Mutations in a minibinder modelled against a DUF4365 domain-containing protein

Target, a DUF4365 domain-containing protein from Methylobacteriaceae, or possibly one domain of it: MAARSALIGKAGEMMVAAELMRRGVEVAQPHSDVGVDLLAYRLEPASTVPSRIVPVQVKSASNVAFNFHKSWLRKSTNLVLVWRLEATPKFYVFDSLARIEEALGATFSASKFWAENGVYAVTNPGAAVLERMTPYRNRWDRIIGQL

Starting minibinder, 67 residues: MKSLRKKLRRWVDEVVKQRVKTFRARHGGHLNPKAIHKFVHKVRKRFRRLFAELMRLLEELQKSKKH

Here is the predicted structure of the unmutated complex.
Amino acid sequence: MAARSALIGKAGEMMVAAELMRRGVEVAQPHSDVGVDLLAYRLEPASTVPSRIVPVQVKSASNVAFNFHKSWLRKSTNLVLVWRLEATPKFYVFDSLARIEEALGATFSASKFWAENGVYAVTNPGAAVLERMTPYRNRWDRIIGQL
Amino acid sequence: MKSLRKKLRRWVDEVVKQRVKTFRARHGGHLNPKAIHKFVHKVRKRFRRLFAELMRLLEELQKSKKH
Repeated sequence: MAARSALIGKAGEMMVAAELMRRGVEVAQPHSDVGVDLLAYRLEPASTVPSRIVPVQVKSASNVAFNFHKSWLRKSTNLVLVWRLEATPKFYVFDSLARIEEALGATFSASKFWAENGVYAVTNPGAAVLERMTPYRNRWDRIIGQL
Repeated sequence: MKSLRKKLRRWVDEVVKQRVKTFRARHGGHLNPKAIHKFVHKVRKRFRRLFAELMRLLEELQKSKKH
């Protein structure tokens, strides 16, 4: 049902926000869909205006799935994938398109759809792809380090 | 679900710690104890509500999966 995918997305965003907040980062959520799910920032003690704000996109799935668009990664937007959301959620953090290509390079280069349309959509990728994801597991430092 | 609930409860405590650090820094360090206690209570209450909502969403997902 359409409501189910919205619930998965919202739950994933709340989980990512929680992971960042417990690490000392403030998180805001835009009310409208402007291509960014979360804004991460720190407030300096003497200011109500953050000096640095980094955008974060969250992609969540109840299984293991990719659904990437090249166009939104070009904005230096951080990406967090949340897999197995309804079981034991796993988080993978990428701070740029280059990191995603580094993790998935051969898979991307083998995908004509990525080359032609800038979209990569795969459910249950093979073990080699999963292994390449390991260095990005729980890399909250990649986001926090930009602040 | 049980391990996630445990994790979320611990996260409230961790968020409170971080927010108290920011609160003290914003007000020049050691504030009167009543102000700190009131702030802690407010933060804890808010994040308990947020995480309760997350748990409700996950429970709703489990129900929708069955049927």

The site is a largely helical surface of the target, with a hydrophobic stretch (Leu7, Ile8, Ala11, Met14, Met15, Ala18, Met21) flanked by Arg4 and Arg22. Binder helix 2 lies along this stretch, presenting Phe47, Leu54, Leu57, Leu58 and Leu61. From binder helix 1, Glu14 and Arg19 form salt bridges with target Arg22 and Glu26, respectively, and Arg26 reaches the target loop containing Pro45 and Ser47.

All structures and binding effects described here are computed predictions, not laboratory measurements. Each candidate is made from, and compared with, the incumbent, the best design up to that point.

(1) R26Q, L54W and K65G together are predicted to impair binding severely. In the incumbent, Arg26 hydrogen-bonds to the backbone of target Ser47, Leu54 sits against target Ala11, Met14 and Met15, and Lys65 touches target Arg4. The candidate cannot be placed with confidence. Tryptophan may crowd the hydrophobic stretch and glutamine may fall short of the loop, but the effects cannot be separated.

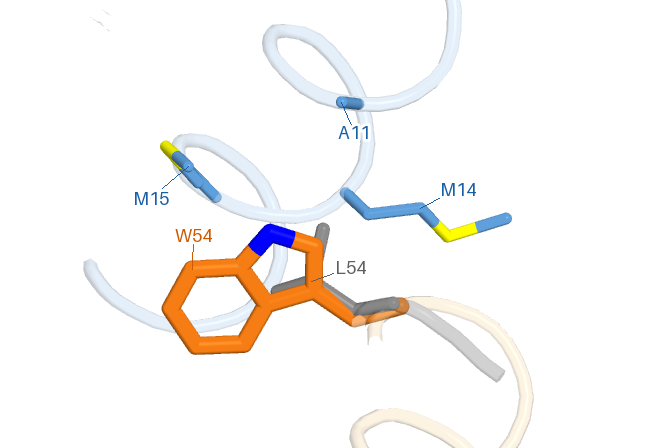
L54W beside target Ala11, Met14 and Met15, with the old side chain gray, the new one orange and target residues blue, as in all close-ups. Each close-up shows one of several predicted models, with close polar atoms joined by dashes; the discussion ignores those that don't recur across predictions.

(2) K65I is predicted to be damaging. Lys65, near the end of binder helix 2, rests against target Arg4, and with isoleucine the binding mode becomes uncertain. A stiff, β-branched hydrophobic side chain may be awkward beside this charged edge of the site. The starting design remains the incumbent.

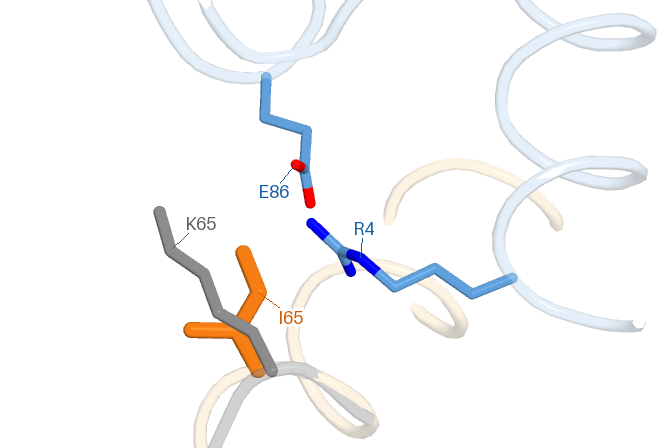
K65I with target Arg4 and Glu86.

(3) With E14P, V15T and L61N, the binder is far less likely to bind, by the model. Binder Glu14 and Val15 both contact target Arg22, while Leu61 lies among target Arg4, Leu7, Ile8 and Glu86. No reliable complex emerges. Proline removes the salt-bridging carboxylate and probably distorts helix 1, and the other mutations make hydrophobic contact positions polar, so any of them could contribute.

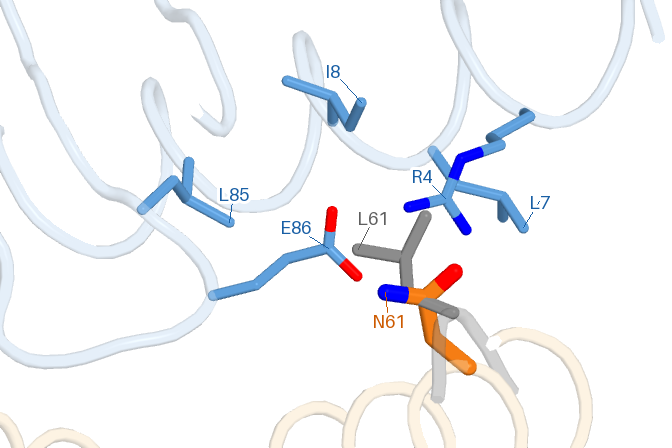
L61N, overlaid on the earlier design's pose, with target Arg4, Leu7, Ile8, Leu85 and Glu86.

(4) L61S alone is predicted to impair binding severely, and the model no longer settles on an arrangement of the chains. The hydrogen bond from binder Leu61 to target Arg4 involves backbone, which serine also has. The likelier loss is therefore the leucine side chain and its fit against target Leu7 and Ile8.

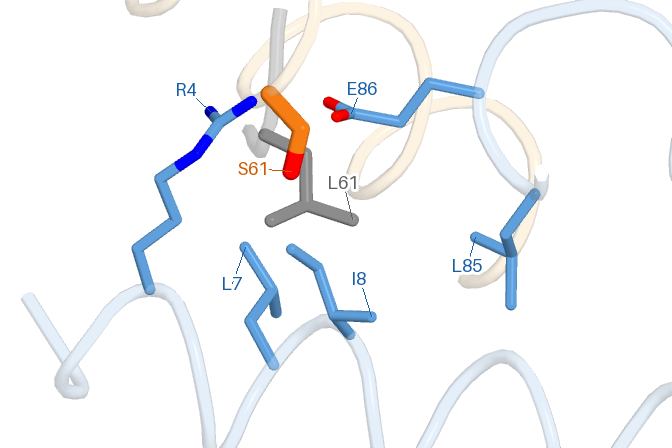
L61S with target Arg4, Leu7, Ile8, Leu85 and Glu86.

(5) Q18A is predicted to be tolerated, with essentially no change. Gln18 in binder helix 1 lies against target Arg23 and Gly24, whereas alanine only grazes Arg22 and Gly24. The glutamine contacts appear dispensable, at least when a small, helix-favoring residue takes over. With no gain, the incumbent is retained.

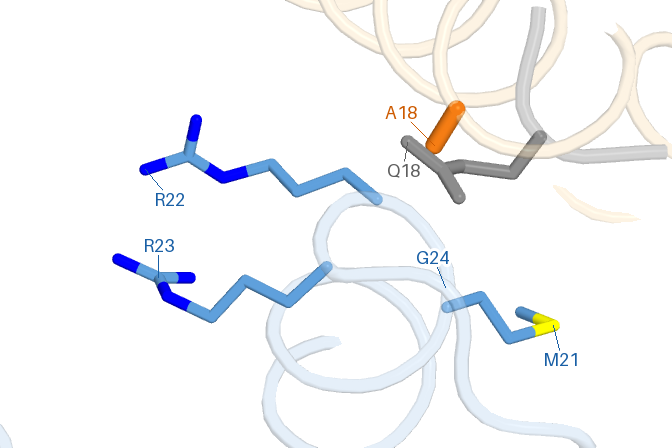
Q18A with target Met21, Arg22, Arg23 and Gly24.

(6) The pair K7A and L61Q is predicted to be highly damaging. Binder Lys7 has no persistent contact with the target, so suspicion falls on the loss of Leu61, although the pair does not isolate it. The candidate's placement is unreliable. Glutamine is closer to leucine in size than serine is, but its amide is probably a poor partner for target Leu7 and Ile8.

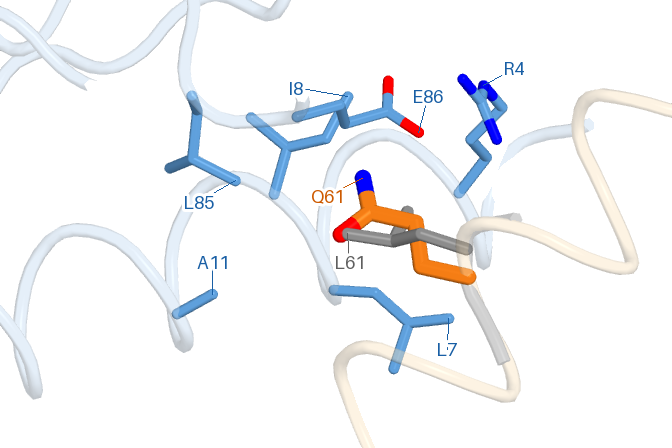
L61Q, overlaid on the earlier design's pose, with target Arg4, Leu7, Ile8, Ala11, Leu85 and Glu86.

(7) L58H makes the binder less likely to bind, by the model. Leu58 in binder helix 2 contacts target Met15, and the histidine candidate has no well-defined position on the target. One reading is that the polar imidazole gives up a hydrophobic contact without reaching a partner that would compensate.

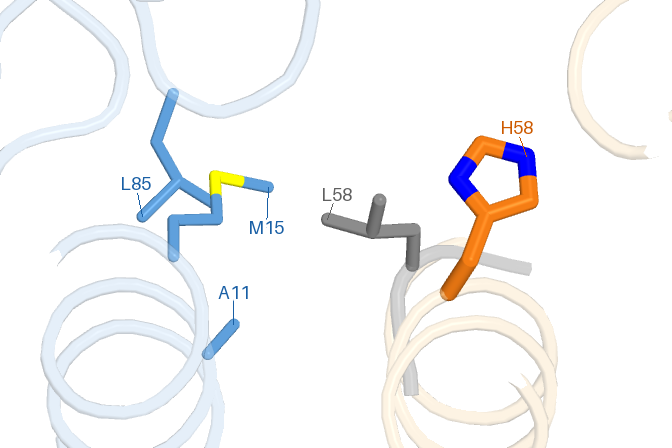
L58H with target Ala11, Met15 and Leu85.

(8) K65G on its own leaves predicted binding about the same, and the incumbent stands. The binder's contact with target Arg4 at this position dwindles to a marginal one, so the lysine side chain seems to contribute little. This suggests that the large loss in candidate 1 arises from R26Q, L54W or both.

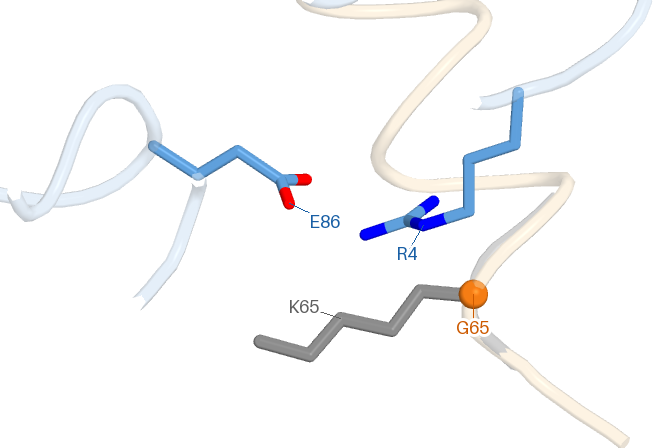
K65G with target Arg4 and Glu86.

(9) Combining L54F with E60G is predicted to impair binding sharply. Binder Leu54 sits against target Ala11, Met14 and Met15, and Glu60 against target Leu7; the candidate yields no dependable structure of the complex. A second aromatic residue at position 54 again accompanies a large loss, which hints at limited room. However, glycine could also destabilize helix 2.

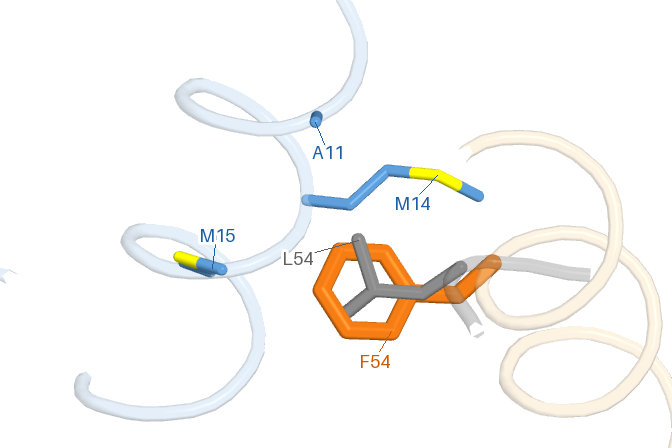
L54F with target Ala11, Met14 and Met15.

(10) For L57D, the model finds binding far less likely. Binder Leu57 lies against target Lys10, so an acid might seem a natural partner, yet the docking becomes uncertain. Leucine probably uses the hydrocarbon part of the lysine, next to target Leu7 and Ala11. A short, charged aspartate would suit that setting poorly and also favors helices less.

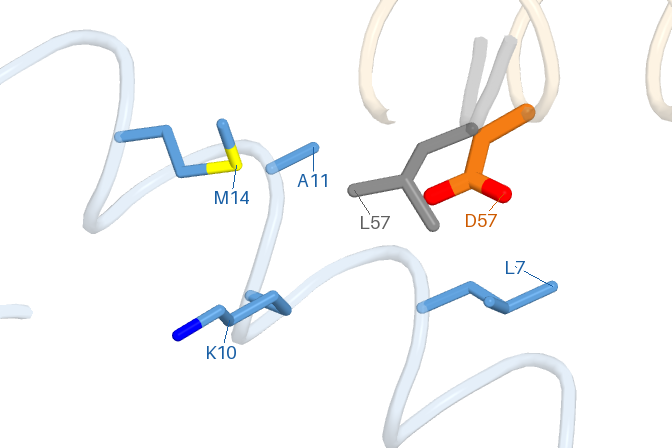
L57D, overlaid on the earlier design's pose, with target Leu7, Lys10, Ala11 and Met14.

(11) W11N with E60V is predicted to be tolerated, without displacing the incumbent. Binder Trp11 contacts target Ala18 and Arg22, and asparagine keeps only the latter. At binder position 60, valine touches target Met1 instead of Leu7. Neither original side chain appears essential, although opposing effects could be cancelling.

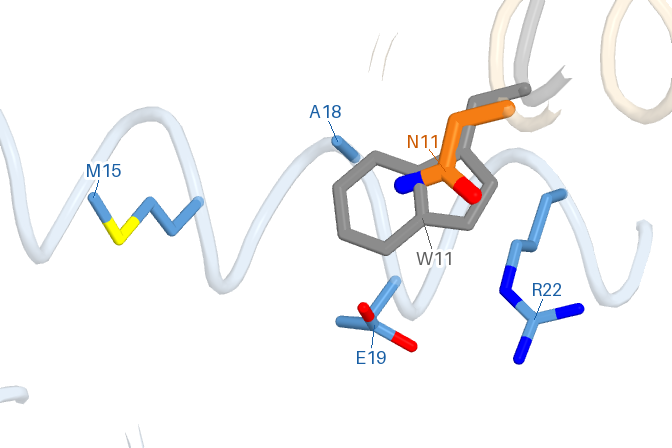
W11N with target Met15, Ala18, Glu19 and Arg22.

(12) E14Y and A25D are jointly predicted to be damaging. Tyrosine cannot reproduce the salt bridge between binder Glu14 and target Arg22, and aspartate puts a charge where binder Ala25 brushes target Pro45. Either could account for the result, and the complex is too uncertain to show new contacts.

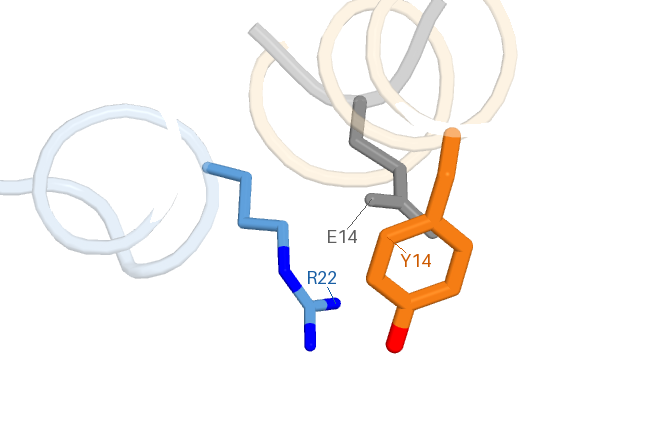
E14Y with target Arg22.

(13) H30K is predicted to improve binding, and this candidate becomes the incumbent. Position 30 lies in a binder loop, where neither histidine nor lysine makes a lasting contact with the target. The contacts do not explain the gain; an effect on loop conformation or overall charge is possible.

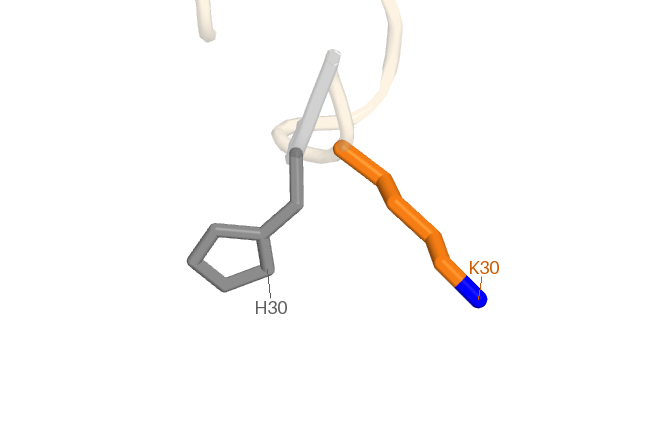
H30K, with no target residue near enough to be drawn.

(14) Adding E14Y, A25S and L61M to the new incumbent is predicted to impair binding severely. The salt bridge to target Arg22 is again removed, the binder residue beside target Pro45 becomes polar, and flexible methionine replaces leucine against target Leu7 and Ile8. No trustworthy binding mode remains. Methionine may fit less well despite being hydrophobic, but its share of the loss is unknown.

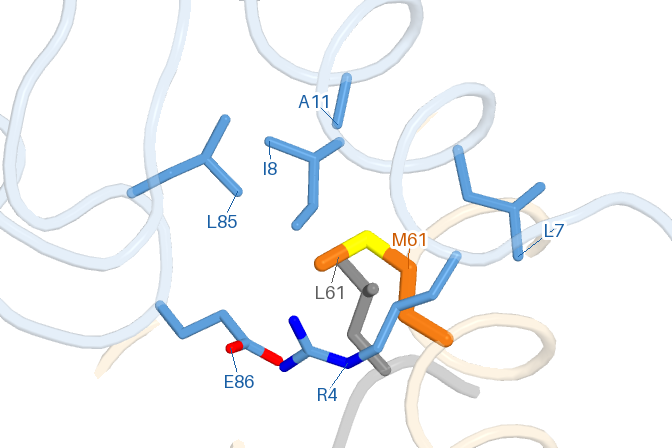
L61M with target Arg4, Leu7, Ile8, Ala11, Leu85 and Glu86.

(15) Q18V is predicted to be damaging. Like alanine in candidate 5, valine gives up the contact with target Arg23 and only skims Arg22 and Gly24. Here, however, binder Arg26 also loses its hydrogen bond to the backbone of target Ser47. Since alanine is tolerated in the starting design, the β-branched valine may be disturbing helix 1 and its approach to the target loop.

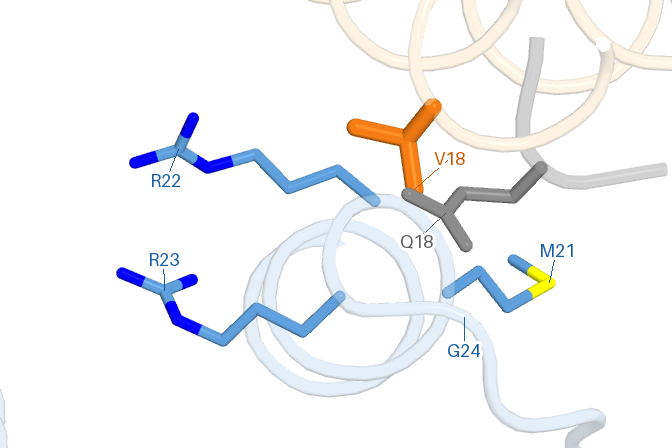
Q18V with target Met21, Arg22, Arg23 and Gly24.

(16) L50F together with K65A is predicted to be advantageous, and both are carried forward. Binder Leu50 hardly reaches target Met14, whereas phenylalanine rests against both Met14 and Met21, whose flexible, sulfur-containing side chains suit an aromatic ring. Binder Ala65 keeps a faint contact with target Arg4 and loses an equally faint one with Glu86. The ring is the more plausible source of the gain, though it is not tested alone.

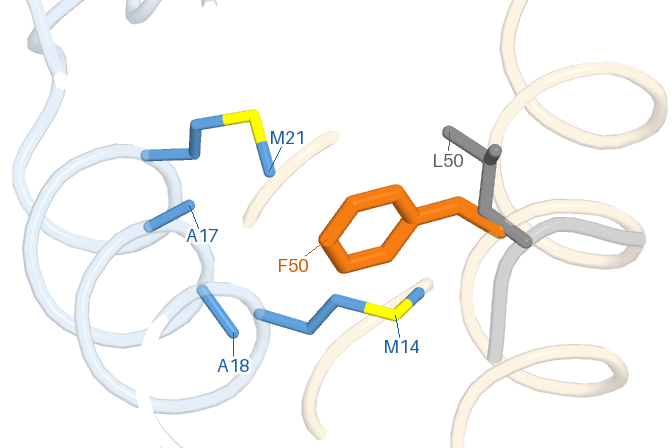
L50F with target Met14, Ala17, Ala18 and Met21.

(17) A candidate carrying E14D, V15I and L57I is more likely to bind, by the model, and takes over as the incumbent. Binder Asp14 preserves the salt bridge with target Arg22, and Ile15 contacts target Met21 and Arg22 as valine does in the preceding design. Binder Ile57 stays against target Lys10 and exchanges Ala11 for Leu7. The unchanged binder Trp11 gains a contact with target Met15 and a hydrogen bond to Glu19. These conservative mutations may refine the fit, but none can be credited individually.

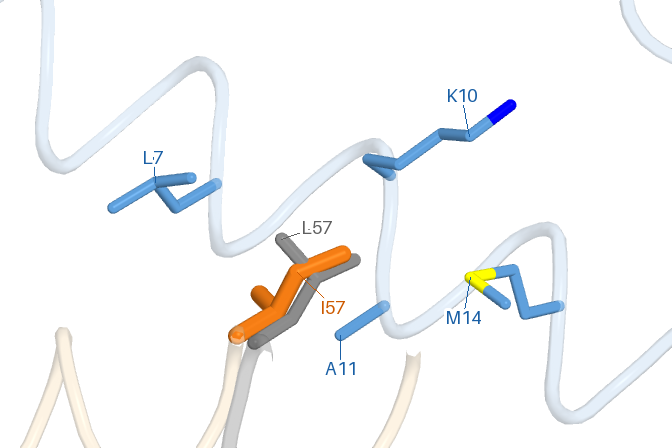
L57I with target Leu7, Lys10, Ala11 and Met14.

(18) L58Y is predicted to improve binding and is retained. Binder Leu58 contacts target Met15, whereas tyrosine lies against target Leu85 and hydrogen-bonds to its backbone, presumably through the hydroxyl. The gain comes despite the loss of the hydrogen bond between binder Trp11 and target Glu19. Compared with histidine in candidate 7, tyrosine is longer and offers more nonpolar surface, which may let it engage this target loop.

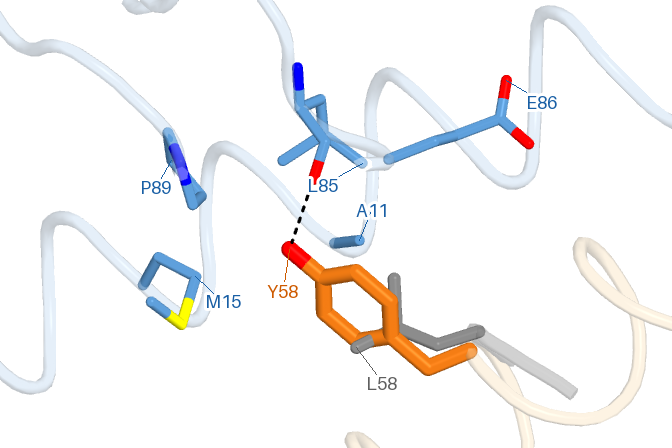
L58Y with target Ala11, Met15, Leu85, Glu86 and Pro89.

Candidate 18 is the best design overall. It carries E14D, V15I, H30K, L50F, L57I, L58Y and K65A, has a confidently modelled interface, and is predicted to be far more likely to bind than the starting design.

Final minibinder: MKSLRKKLRRWVDDIVKQRVKTFRARHGGKLNPKAIHKFVHKVRKRFRRFFAELMRIYEELQKSAKH

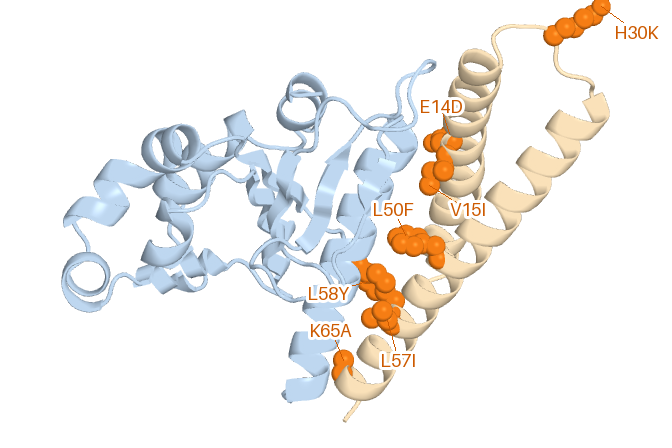
The final complex, with the target pale blue, the binder pale orange and side chains that differ from the start as orange spheres.

Against this target, the predictions favor a hydrophobic face on binder helix 2, with side chains sized to each position. Leucine is favored at 61, against target Leu7 and Ile8, and leucine or isoleucine at 57, beside target Lys10. Leucine also persists at 54, although its aromatic replacements appear only alongside other mutations. Rings fit on either side: Phe47 and Phe50 by target Met21, and Tyr58 reaching the backbone of target Leu85.

On binder helix 1, the favored designs keep an acid at 14 and a branched hydrophobic residue at 15 for target Arg22, Arg19 for target Glu26, and Arg26 for the backbone of target Glu44 and Ser47. Binder position 18 accepts glutamine or alanine, position 65 can be small, and lysine is preferred at loop position 30 for reasons that remain unclear. The predictions argue against small or polar residues at 61, aspartate at 57, histidine at 58, and β-branched residues at 18 and 65, and, less certainly, against aromatic residues at 54 or losing the acid at 14.